Designing an antibody Fv against a BRCT domain-containing protein

The target is a BRCT domain-containing protein from Ignavibacteria, or possibly one domain of it. Its site combines a C-terminal helix, bearing both charged and hydrophobic side chains, with neighbouring loops.

Target sequence: MFSKIIKISLFLFFAASVTNFAQDKLGNDTVDNLVNKLKQKVLLNDTQVKEVTLILSKYSASEKDEVNNIEKKIKKLLDARQKIKFEIIKKDWLKEVIESLE

Starting Fv: VH: QVQLVQSGAEVKKPGSSVKVSCKASGGDYYDIAVSWVRQAPGQGLEWMGGIIPVLDIPNYAQKFQGRVTITADESTSTAYMELSSLRSEDTAVYYCARRLRRRGRRRYTDIWGQGTMVTVSS VL: DIQMTQSPSTLSASVGDRVTITCRASQSISNKLAWYQQKPGKAPKLLIYKASNLESGVPSRFSGSGSGTEFTLTISSLQPDDFATYYCQQDDLSTGTFGGGTKVEIK

In silico complex, binder last:
């Protein structure tokens, strides 16, 4: 009934959506570099590295508040010692996130 | 087609202050960065300072630290630079330079105002 | 503050010449360098960002290279519209010292 038409429509929709996000999102190598820098500065564990990678993978040029959303999401992942470290370095690191979108 | 409109020319006395405005209009953009750059007659470009509005972090050239204040008002799309304790050496054209990002585009647009002449004379 | 040293300060050239302008930073700035063109009575215009990327609408005869402390702007074949003053800038988004400028004059 709907399998081939729906699959073709969903494929075209997903292809268009992926293209749009790729044009306004960070590349994978850039995300990895930013995450590794944060890992070193606040001592992220492997689970937190994966979670921050996902957060940065969704960062886009679509809204000006996206950087503030990244900050909030990262803080939710951190323990008390990591939060202290993050507060010291976050302005420099968030500036690099903004610059990396280019 | 965004446009930057700076406030008009000013003549100031030594020791006073000047506040120059820089309004963006003509599009759906947001600021990545705002910089203020001056140029004295016959001289090169001199960076005074800048701000990343979303992070609310101003940065000032050491030469101007303590005399310059740079702010941005998102609601009016207007950036400001205030320079205090004016001297004759502050006579220059003052440019605002803004890096504006259109929603959904990664690359910002670098746009400069036309400049504001500030003359400091006794 | 980072110091940017630009050379030469003045350069005489003819249409068709290959023009090279150099910029040196007092410490490493990675690729965070911009090049601007300025004509008399006009605001500067961005040509090159992140050392080597051509800004949209800038002719392909302009190119930038370098990283760290040494940077070069090249105009492969000078055109009449290219007689202007050129500035490098350490461009760290909200931070940026300019070089002293290079005036490119007709020979």
């Amino acid at each position: 009934m709907f399998s081939k038409i729906i699959k073709i429509s969903l494929f075209l929709f997903f292809a268009a959506s992926v293209t749009n996000f790729a044009q306004d999102k960070l590349g994978n190598d850039t995300v990895d570099n930013l995450v590794n820098k944060l890992k070193q500065k606040v001592l992220l564990n492997d689970t937190q590295v994966k979670e921050v990678t996902l957060i940065l993978s969704k960062y886009s040029a679509s809204e000006k508040d996206e950087v503030n959303n990244i900050e909030k999401k990262i803080k939710k992942l951190l323990d008390a010692r990591q939060k202290i470290k993050f507060e010291i370095i976050k302005k420099d690191w968030l500036k690099e996130v903004i610059e990396s979108l280019e | 087609q965004v446009q930057l409109v700076q406030s008009g020319a000013e003549v100031k006395k030594p020791g006073s202050s000047v506040k120059v405005s820089c309004k963006a209009s003509g599009g759906d953009y947001y600021d990545i960065a705002v910089s203020w750059v001056r140029q004295a007659p016959g001289q090169g470009l001199e960076w005074m300072g800048g701000i990343i509005p979303v992070l609310d972090i101003p940065n000032y050239a050491q030469k101007f630290q303590g005399r310059v204040t740079i702010t941005a008002d998102e609601s009016t799309s207007t950036a400001y630079m205030e320079l205090s304790s004016l001297r004759s050496e502050d006579t220059a054209v003052y440019y605002c330079a803004r890096r504006l990002r259109r929603r959904g585009r990664r690359r910002y647009t670098d746009i400069w105002g036309q400049g504001t002449m500030v003359t400091v004379s006794s | 503050d980072i110091q940017m040293t630009q050379s030469p300060s003045t350069l005489s050239a003819s249409v068709g010449d290959r023009v090279t302008i150099t910029c040196r930073a007092s410490q490493s700035i990675s690729n965070k360098l911009a090049w601007y063109q300025q004509k008399p009575g006009k605001a500067p215009k961005l040509l090159i960002y992140k050392a080597s990327n051509l800004e949209s609408g800038v002719p392909s005869r302009f190119s930038g290279s370098g990283s760290g402390t040494e940077f070069t702007l090249t105009i492969s074949s000078l055109q009449p519209d290219d007689f202007a003053t050129y500035y490098c800038q350490q461009d760290d988004l909200s931070t940026g010292t300019f070089g002293g400028g290079t005036k490119v004059e007709i020979k």

None of these binders was made or tested, so all structures and binding effects are predictions. Numbering runs sequentially along each chain, and binder residues are marked VH or VL. Each candidate is built on the current lead, initially the starting Fv.

What does VH Arg103 to Pro do in CDR-H3? Predicted binding is about the same, so the current lead stays. Arginine hydrogen-bonds to the target Ser62 backbone and pairs with Glu63, whereas proline only grazes that loop, suggesting those contacts are dispensable.

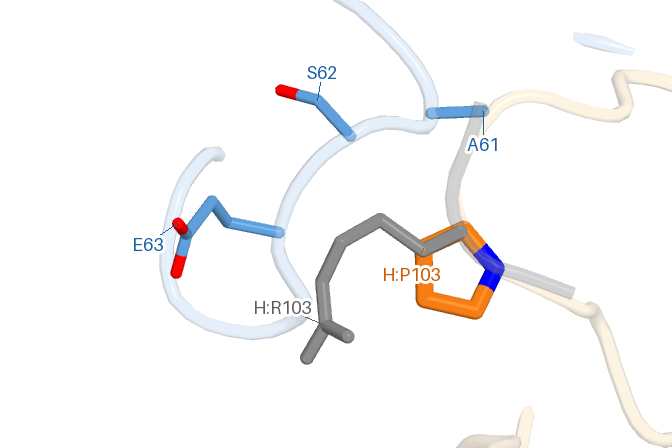
VH Arg103 to Pro, with the old side chain gray, the new one orange and target Ala61, Ser62 and Glu63 blue. Each close-up shows one of several predicted models, with close polar atoms joined by dashes; the text follows the consensus of the predictions, so the two can differ.

What follows from VH Arg107 to Lys in CDR-H3 with VL Asp92 to Gly, Leu93 to Asn and Ser94 to Lys in CDR-L3? A much weaker binder is expected, and no reliable pose emerges. The substitutions remove an acid paired with target Lys95 and a leucine resting against Lys95 and Glu99, while adding a possibly repulsive positive charge near Lys95.

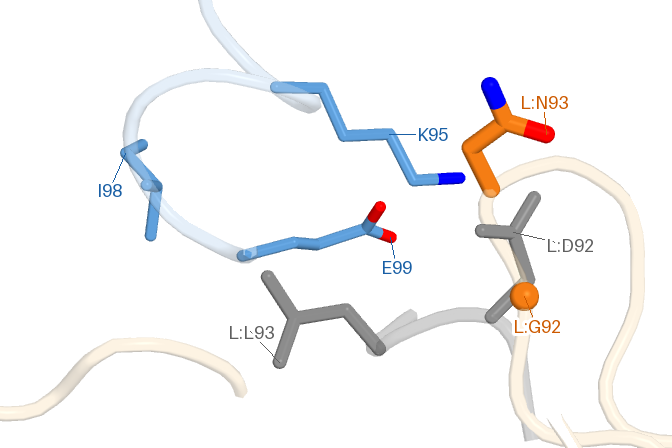
VL Leu93 to Asn and Asp92 to Gly, overlaid on the earlier pose beside target Lys95, Ile98 and Glu99.

How do VH Asp31 to Thr, Arg103 to Pro and Arg107 to Gly fare with VL Glu55 to Ala? This candidate is expected to be a stronger binder and becomes the current lead. Where arginine only brushed target Glu102, VH Gly107 forms a backbone-to-backbone hydrogen bond with target Leu101, perhaps helped by glycine's flexibility. VH Arg99 also gains a salt bridge to target Glu102. VH 31 in CDR-H1 and VL 55 in CDR-L2 make no lasting contact, and no single substitution can take the credit.

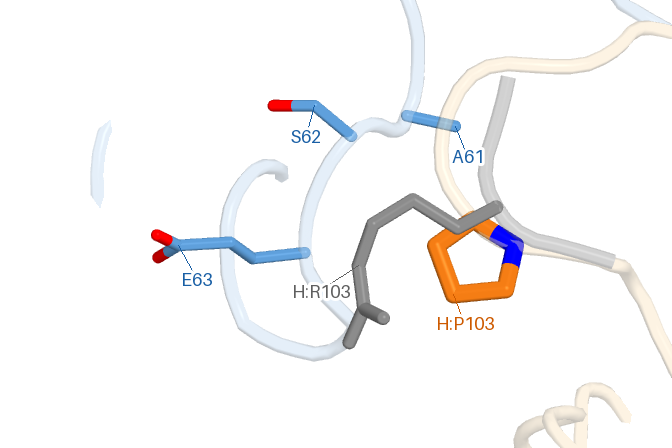
VH Arg103 to Pro beside target Ala61, Ser62 and Glu63.

What if VH Gly107 to Arg accompanies VL Asp92 to Tyr? The expected result is a far weaker binder. Tyrosine lies against target Lys95 and Glu99 but cannot replace the salt bridge to Lys95, and VH 107 loses its bond to target Leu101.

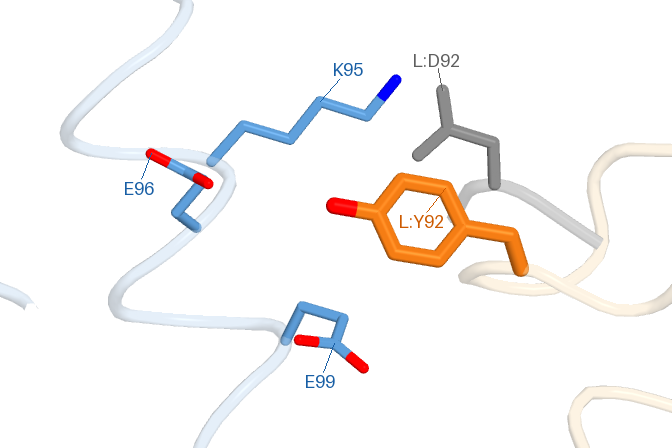
VL Asp92 to Tyr near target Lys95, Glu96 and Glu99.

What comes of VH Thr109 to Lys with VL Ser94 to Asp? The pair is expected to give a stronger binder and is carried forward. VL 94, previously without a stable contact, now forms salt bridges with target Lys91 and Lys95. This charge matching is the likelier explanation, since neither residue at VH 109 in CDR-H3 engages the target.

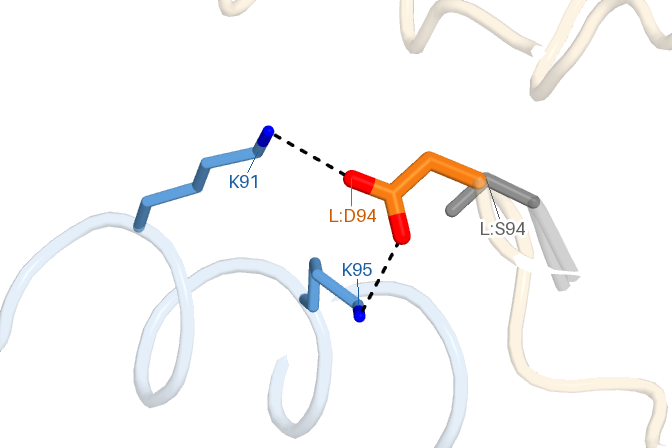
VL Ser94 to Asp beside target Lys91 and Lys95.

How does a candidate with VH Arg106 to Pro and Gly107 to Arg, plus VL Lys32 to Arg and Asp94 to Ser, compare? It is expected to be a much weaker binder, and its pose shifts. Proline gives up VH Arg106's packing and its bonds to the backbone of target Lys25 and Ser100, while serine loses the bridges to target Lys91 and Lys95. In CDR-L1, VL Arg32 preserves the pairing with target Glu99.

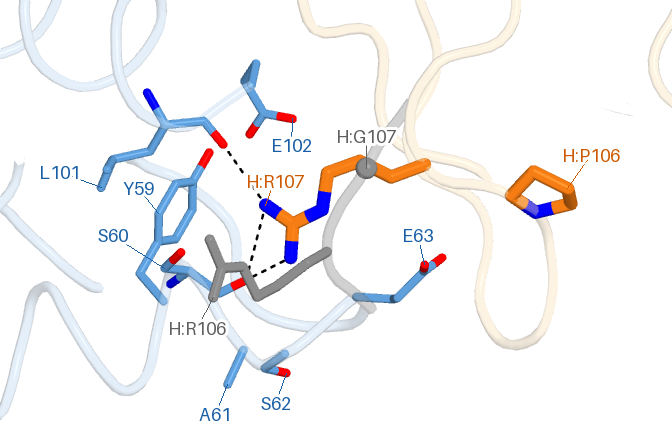
VH Arg106 to Pro and Gly107 to Arg near target Tyr59 to Glu63, Leu101 and Glu102, with the old binder overlaid on the new pose.

What about VH Arg105 to Tyr in CDR-H3 with VL Asp92 to Glu? A far weaker binder is predicted. Glutamate keeps the charge yet loses the bonds to target Lys95, so side-chain length may matter. Tyrosine also drops arginine's faint contact with target Asp24 and Ala61.

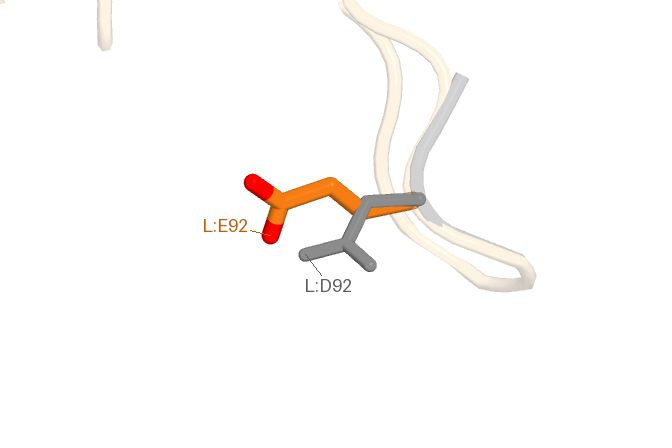
VL Asp92 to Glu, with the old binder overlaid on the new pose.

Where do VH Pro103 to Arg and VL Asp92 to Ser take the design? They are expected to make it a much weaker binder. Serine hydrogen-bonds to target Glu99 instead of pairing with Lys95. The pose moves, and the restored arginine merely skims target Glu63.

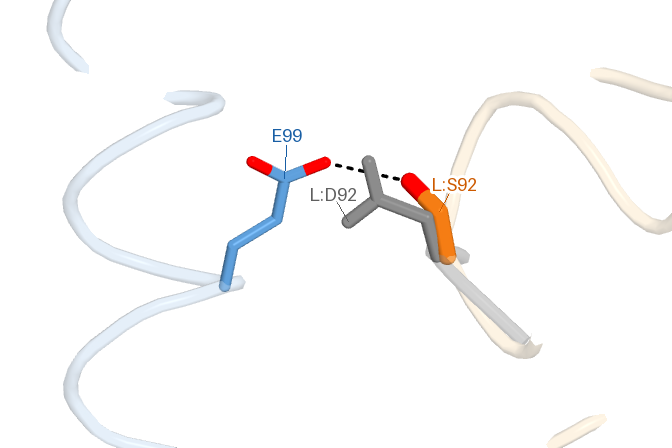
VL Asp92 to Ser near target Glu99, with the old binder overlaid on the new pose.

What happens with VH Leu55 to Phe in CDR-H2 and VL Asp94 to Glu? This is expected to be a far weaker binder. Phenylalanine extends leucine's packing from target Leu94 and Ile98 to Lys91 and Lys95, and glutamate keeps the salt bridges but approaches the target's own Asp92. Repulsion or crowding may contribute, though the contacts hardly explain so large a drop.

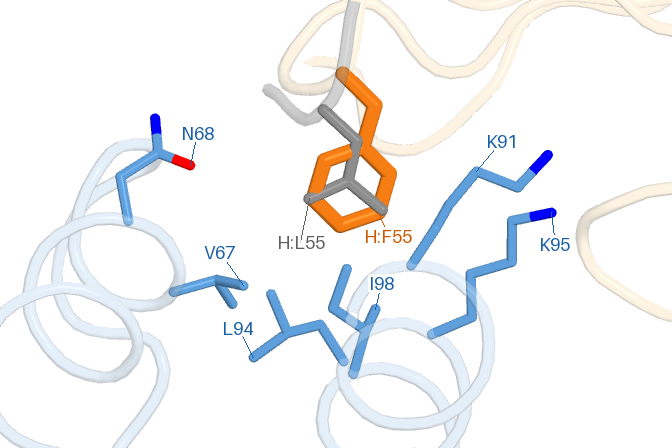
VH Leu55 to Phe among target Lys91, Leu94, Lys95 and Ile98.

And VH Leu55 to Glu with VL Asp94 to Arg? The prediction is a much weaker binder, with no dependable pose. Both plausibly mismatch the helix: an acid replaces leucine against hydrophobic target Leu94 and Ile98, and a positive charge replaces the partner of target Lys91 and Lys95.

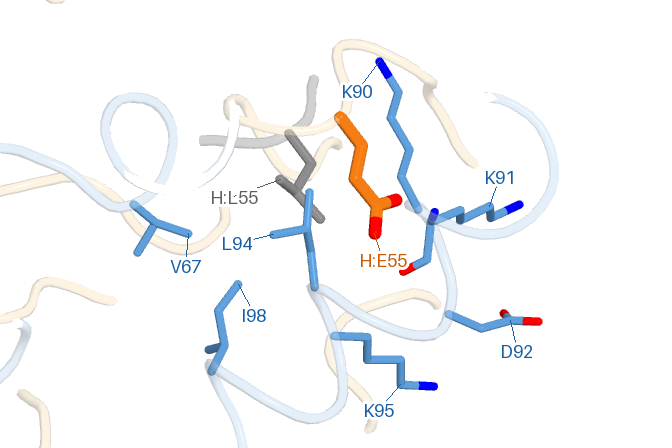
VH Leu55 to Glu with target Lys91, Leu94, Lys95 and Ile98.

What is the effect of VH Asp110 to Ile in CDR-H3? A stronger binder is expected, and it becomes the current lead. Neither residue holds a contact with the target, and VL Asp92 loses its backbone hydrogen bond to target Lys95, so the contacts leave the gain unexplained.

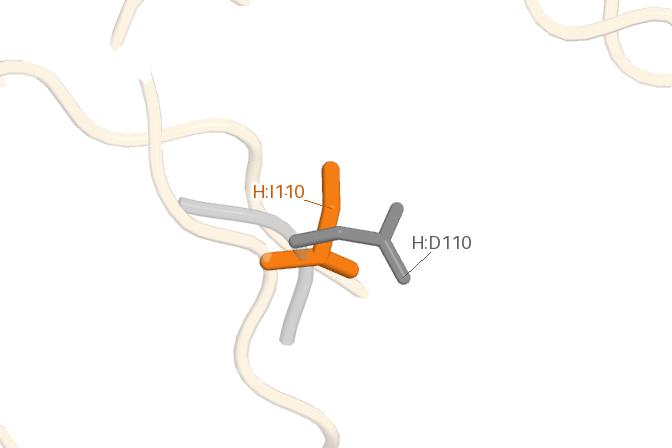
VH Asp110 to Ile, with no target residue close enough to show.

How do VH Gly107 to Glu and VL Leu93 to Ser perform? Together they are expected to yield a far weaker binder, whose pose is uncertain. Serine is probably too small to reproduce leucine's packing against target Lys95, Ile98 and Glu99, and glutamate may disturb the backbone bond to target Leu101.

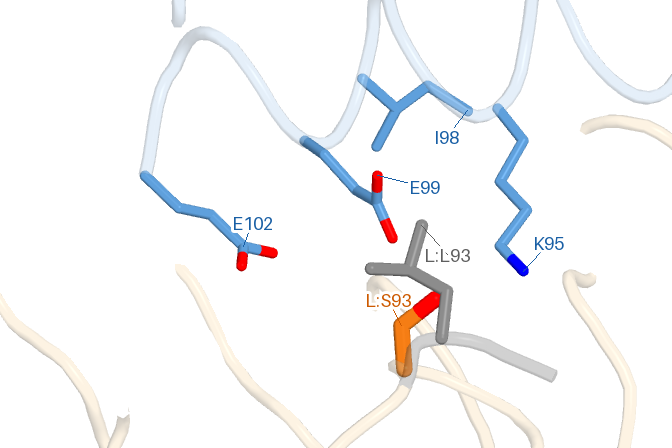
VL Leu93 to Ser, overlaid on the earlier pose near target Lys95, Ile98, Glu99 and Glu102.

What does VH Gly104 to Tyr change in CDR-H3? Expected binding is essentially level, and the substitution is not kept. Its backbone bond moves from target Ala61 to Ser62, and the ring rests against Ser62 and Glu63. Losses elsewhere, including the salt bridge from framework VH Glu74 to target Lys64, may cancel that gain.

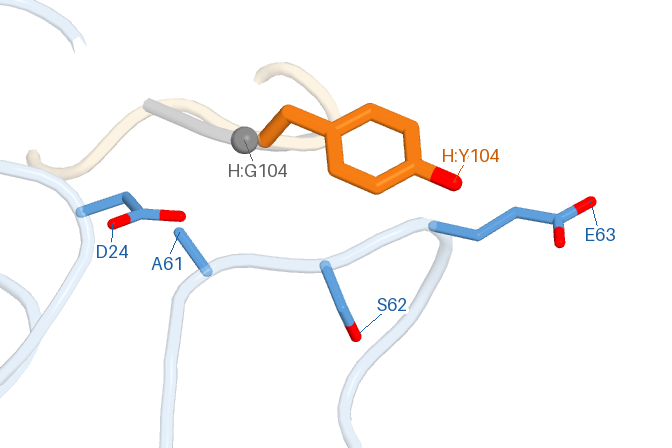
VH Gly104 to Tyr near target Asp24, Ala61, Ser62 and Glu63.

What results from VH Val54 to Tyr, Arg105 to Gln and Gly107 to Tyr with VL Asp92 to Gln? The candidate is expected to be a much weaker binder. In CDR-H2, VH Tyr54 keeps valine's contact with target Val67 and adds a hydrogen bond to Glu71. However, VH 107 no longer bonds to target Leu101, and neutral VL Gln92 lets go of target Lys95.

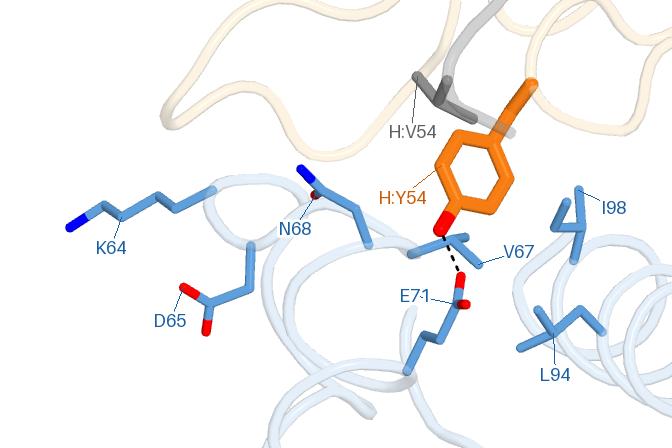
VH Val54 to Tyr near target Lys64, Val67, Asn68 and Glu71.

How does VH Arg101 to Met in CDR-H3 turn out? Alone, it is expected to produce a far weaker binder. Methionine still lies against target Ala61 and Leu101 but loses the hydrogen bond to the Ile98 backbone and the salt bridge with Glu102. Packing apparently cannot stand in for arginine's charged, hydrogen-bonding tip.

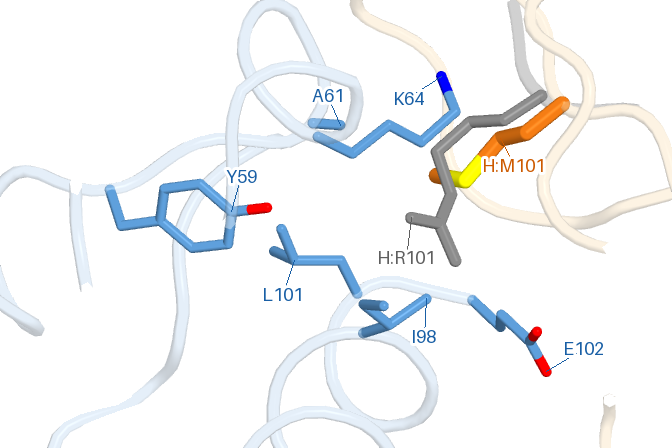
VH Arg101 to Met among target Ala61, Lys64, Ile98, Leu101 and Glu102.

What do VH Asp28 to Thr in CDR-H1 and Pro58 to Ile in CDR-H2 bring? The outcome is expected to be a stronger binder, and both join the current lead. Neither position engages the target before or after, so the effect is probably indirect. The VH Asp56 backbone now bonds to target Lys91, and VH Leu55 reaches target Lys95. VH Arg101 trades its bonds with target Ile98 and Glu102 for the Leu101 backbone.

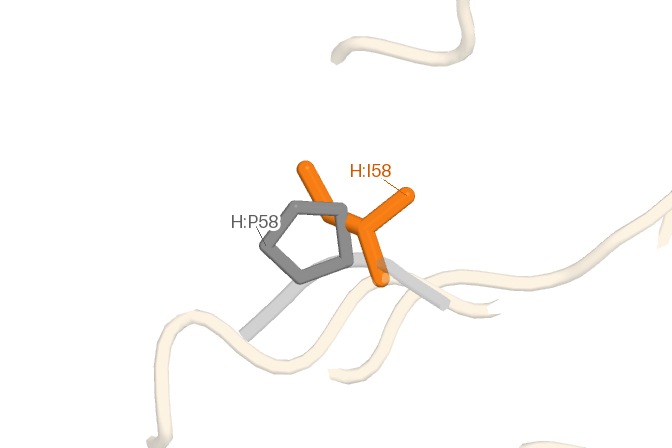
VH Pro58 to Ile, with no target residue close enough to show.

How does VH Leu55 to Ile compare? It is expected to be a similar binder, so leucine stays. Both isomers cover target Leu94, Lys95 and Ile98, suggesting that this patch accepts either aliphatic shape.

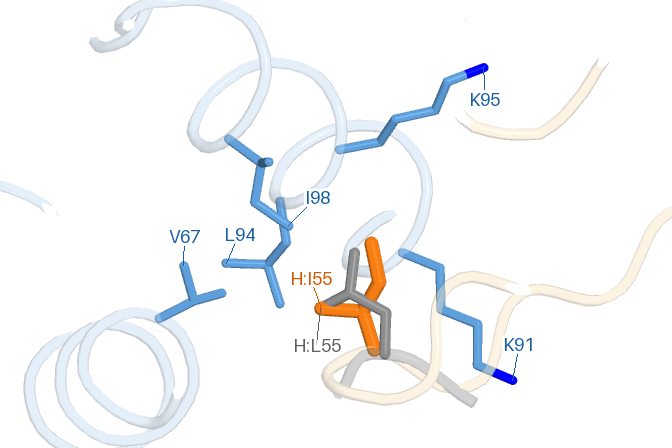
VH Leu55 to Ile beside target Val67, Leu94, Lys95 and Ile98.

What if VH Val54 to Leu, Arg99 to Trp, Pro103 to Tyr and Arg106 to Met come together? A much weaker binder is expected. VH Met106 packs broadly and VH Tyr103 meets target Glu63 and Lys64, but VH 54 leaves target Val67. The salt bridges from VH 99 to target Glu102 and from VH Arg105 to target Asp24 also vanish, and the added packing seemingly cannot compensate.

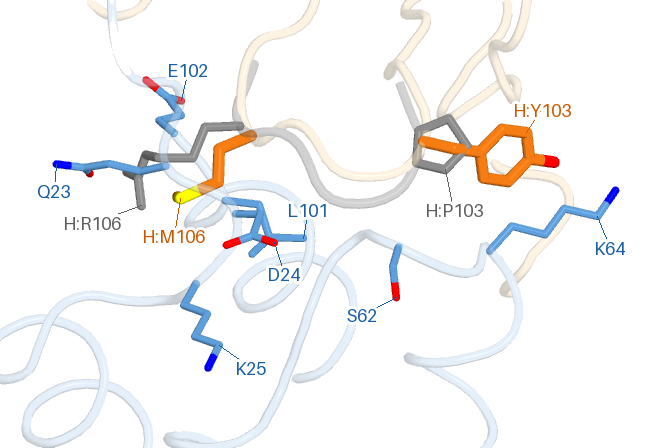
VH Arg106 to Met and Pro103 to Tyr near target Gln23, Asp24, Lys25, Ser62, Lys64 and Leu101.

The best design overall is expected to be a much stronger binder than the starting Fv. It carries VH Asp28 to Thr, Asp31 to Thr, Pro58 to Ile, Arg103 to Pro, Arg107 to Gly, Thr109 to Lys and Asp110 to Ile, with VL Glu55 to Ala and Ser94 to Asp.

Final Fv: VH: QVQLVQSGAEVKKPGSSVKVSCKASGGTYYTIAVSWVRQAPGQGLEWMGGIIPVLDIINYAQKFQGRVTITADESTSTAYMELSSLRSEDTAVYYCARRLRRPGRRGYKIIWGQGTMVTVSS VL: DIQMTQSPSTLSASVGDRVTITCRASQSISNKLAWYQQKPGKAPKLLIYKASNLASGVPSRFSGSGSGTEFTLTISSLQPDDFATYYCQQDDLDTGTFGGGTKVEIK

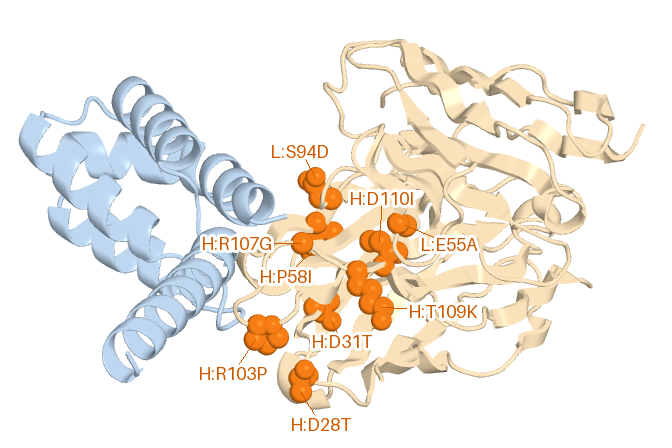
The final complex, with the target pale blue, the binder pale orange and side chains that differ from the start as orange spheres.

The predictions favor matching the charges along the target helix: aspartates at VL 92 and 94 facing target Lys95, and basic VL Lys32 and VH Arg99 facing target Glu99 and Glu102. They also favor aliphatic packing around target Ile98, from leucine or isoleucine at VH 55 and leucine at VL 93. In CDR-H3, the preferred pattern is arginine at VH 101 and 106 and glycine at VH 107, all bonding to target backbone, while VH 103 and 104 tolerate some change.

The clearest thing to avoid is trading VH Arg101 for a nonpolar side chain such as methionine. Replacing VL Asp92, even with glutamate, adding a side chain at VH 107, making VL 94 positive, or putting an aromatic or acid at VH 55 also accompanies much weaker predicted binding, although each occurs only alongside other substitutions.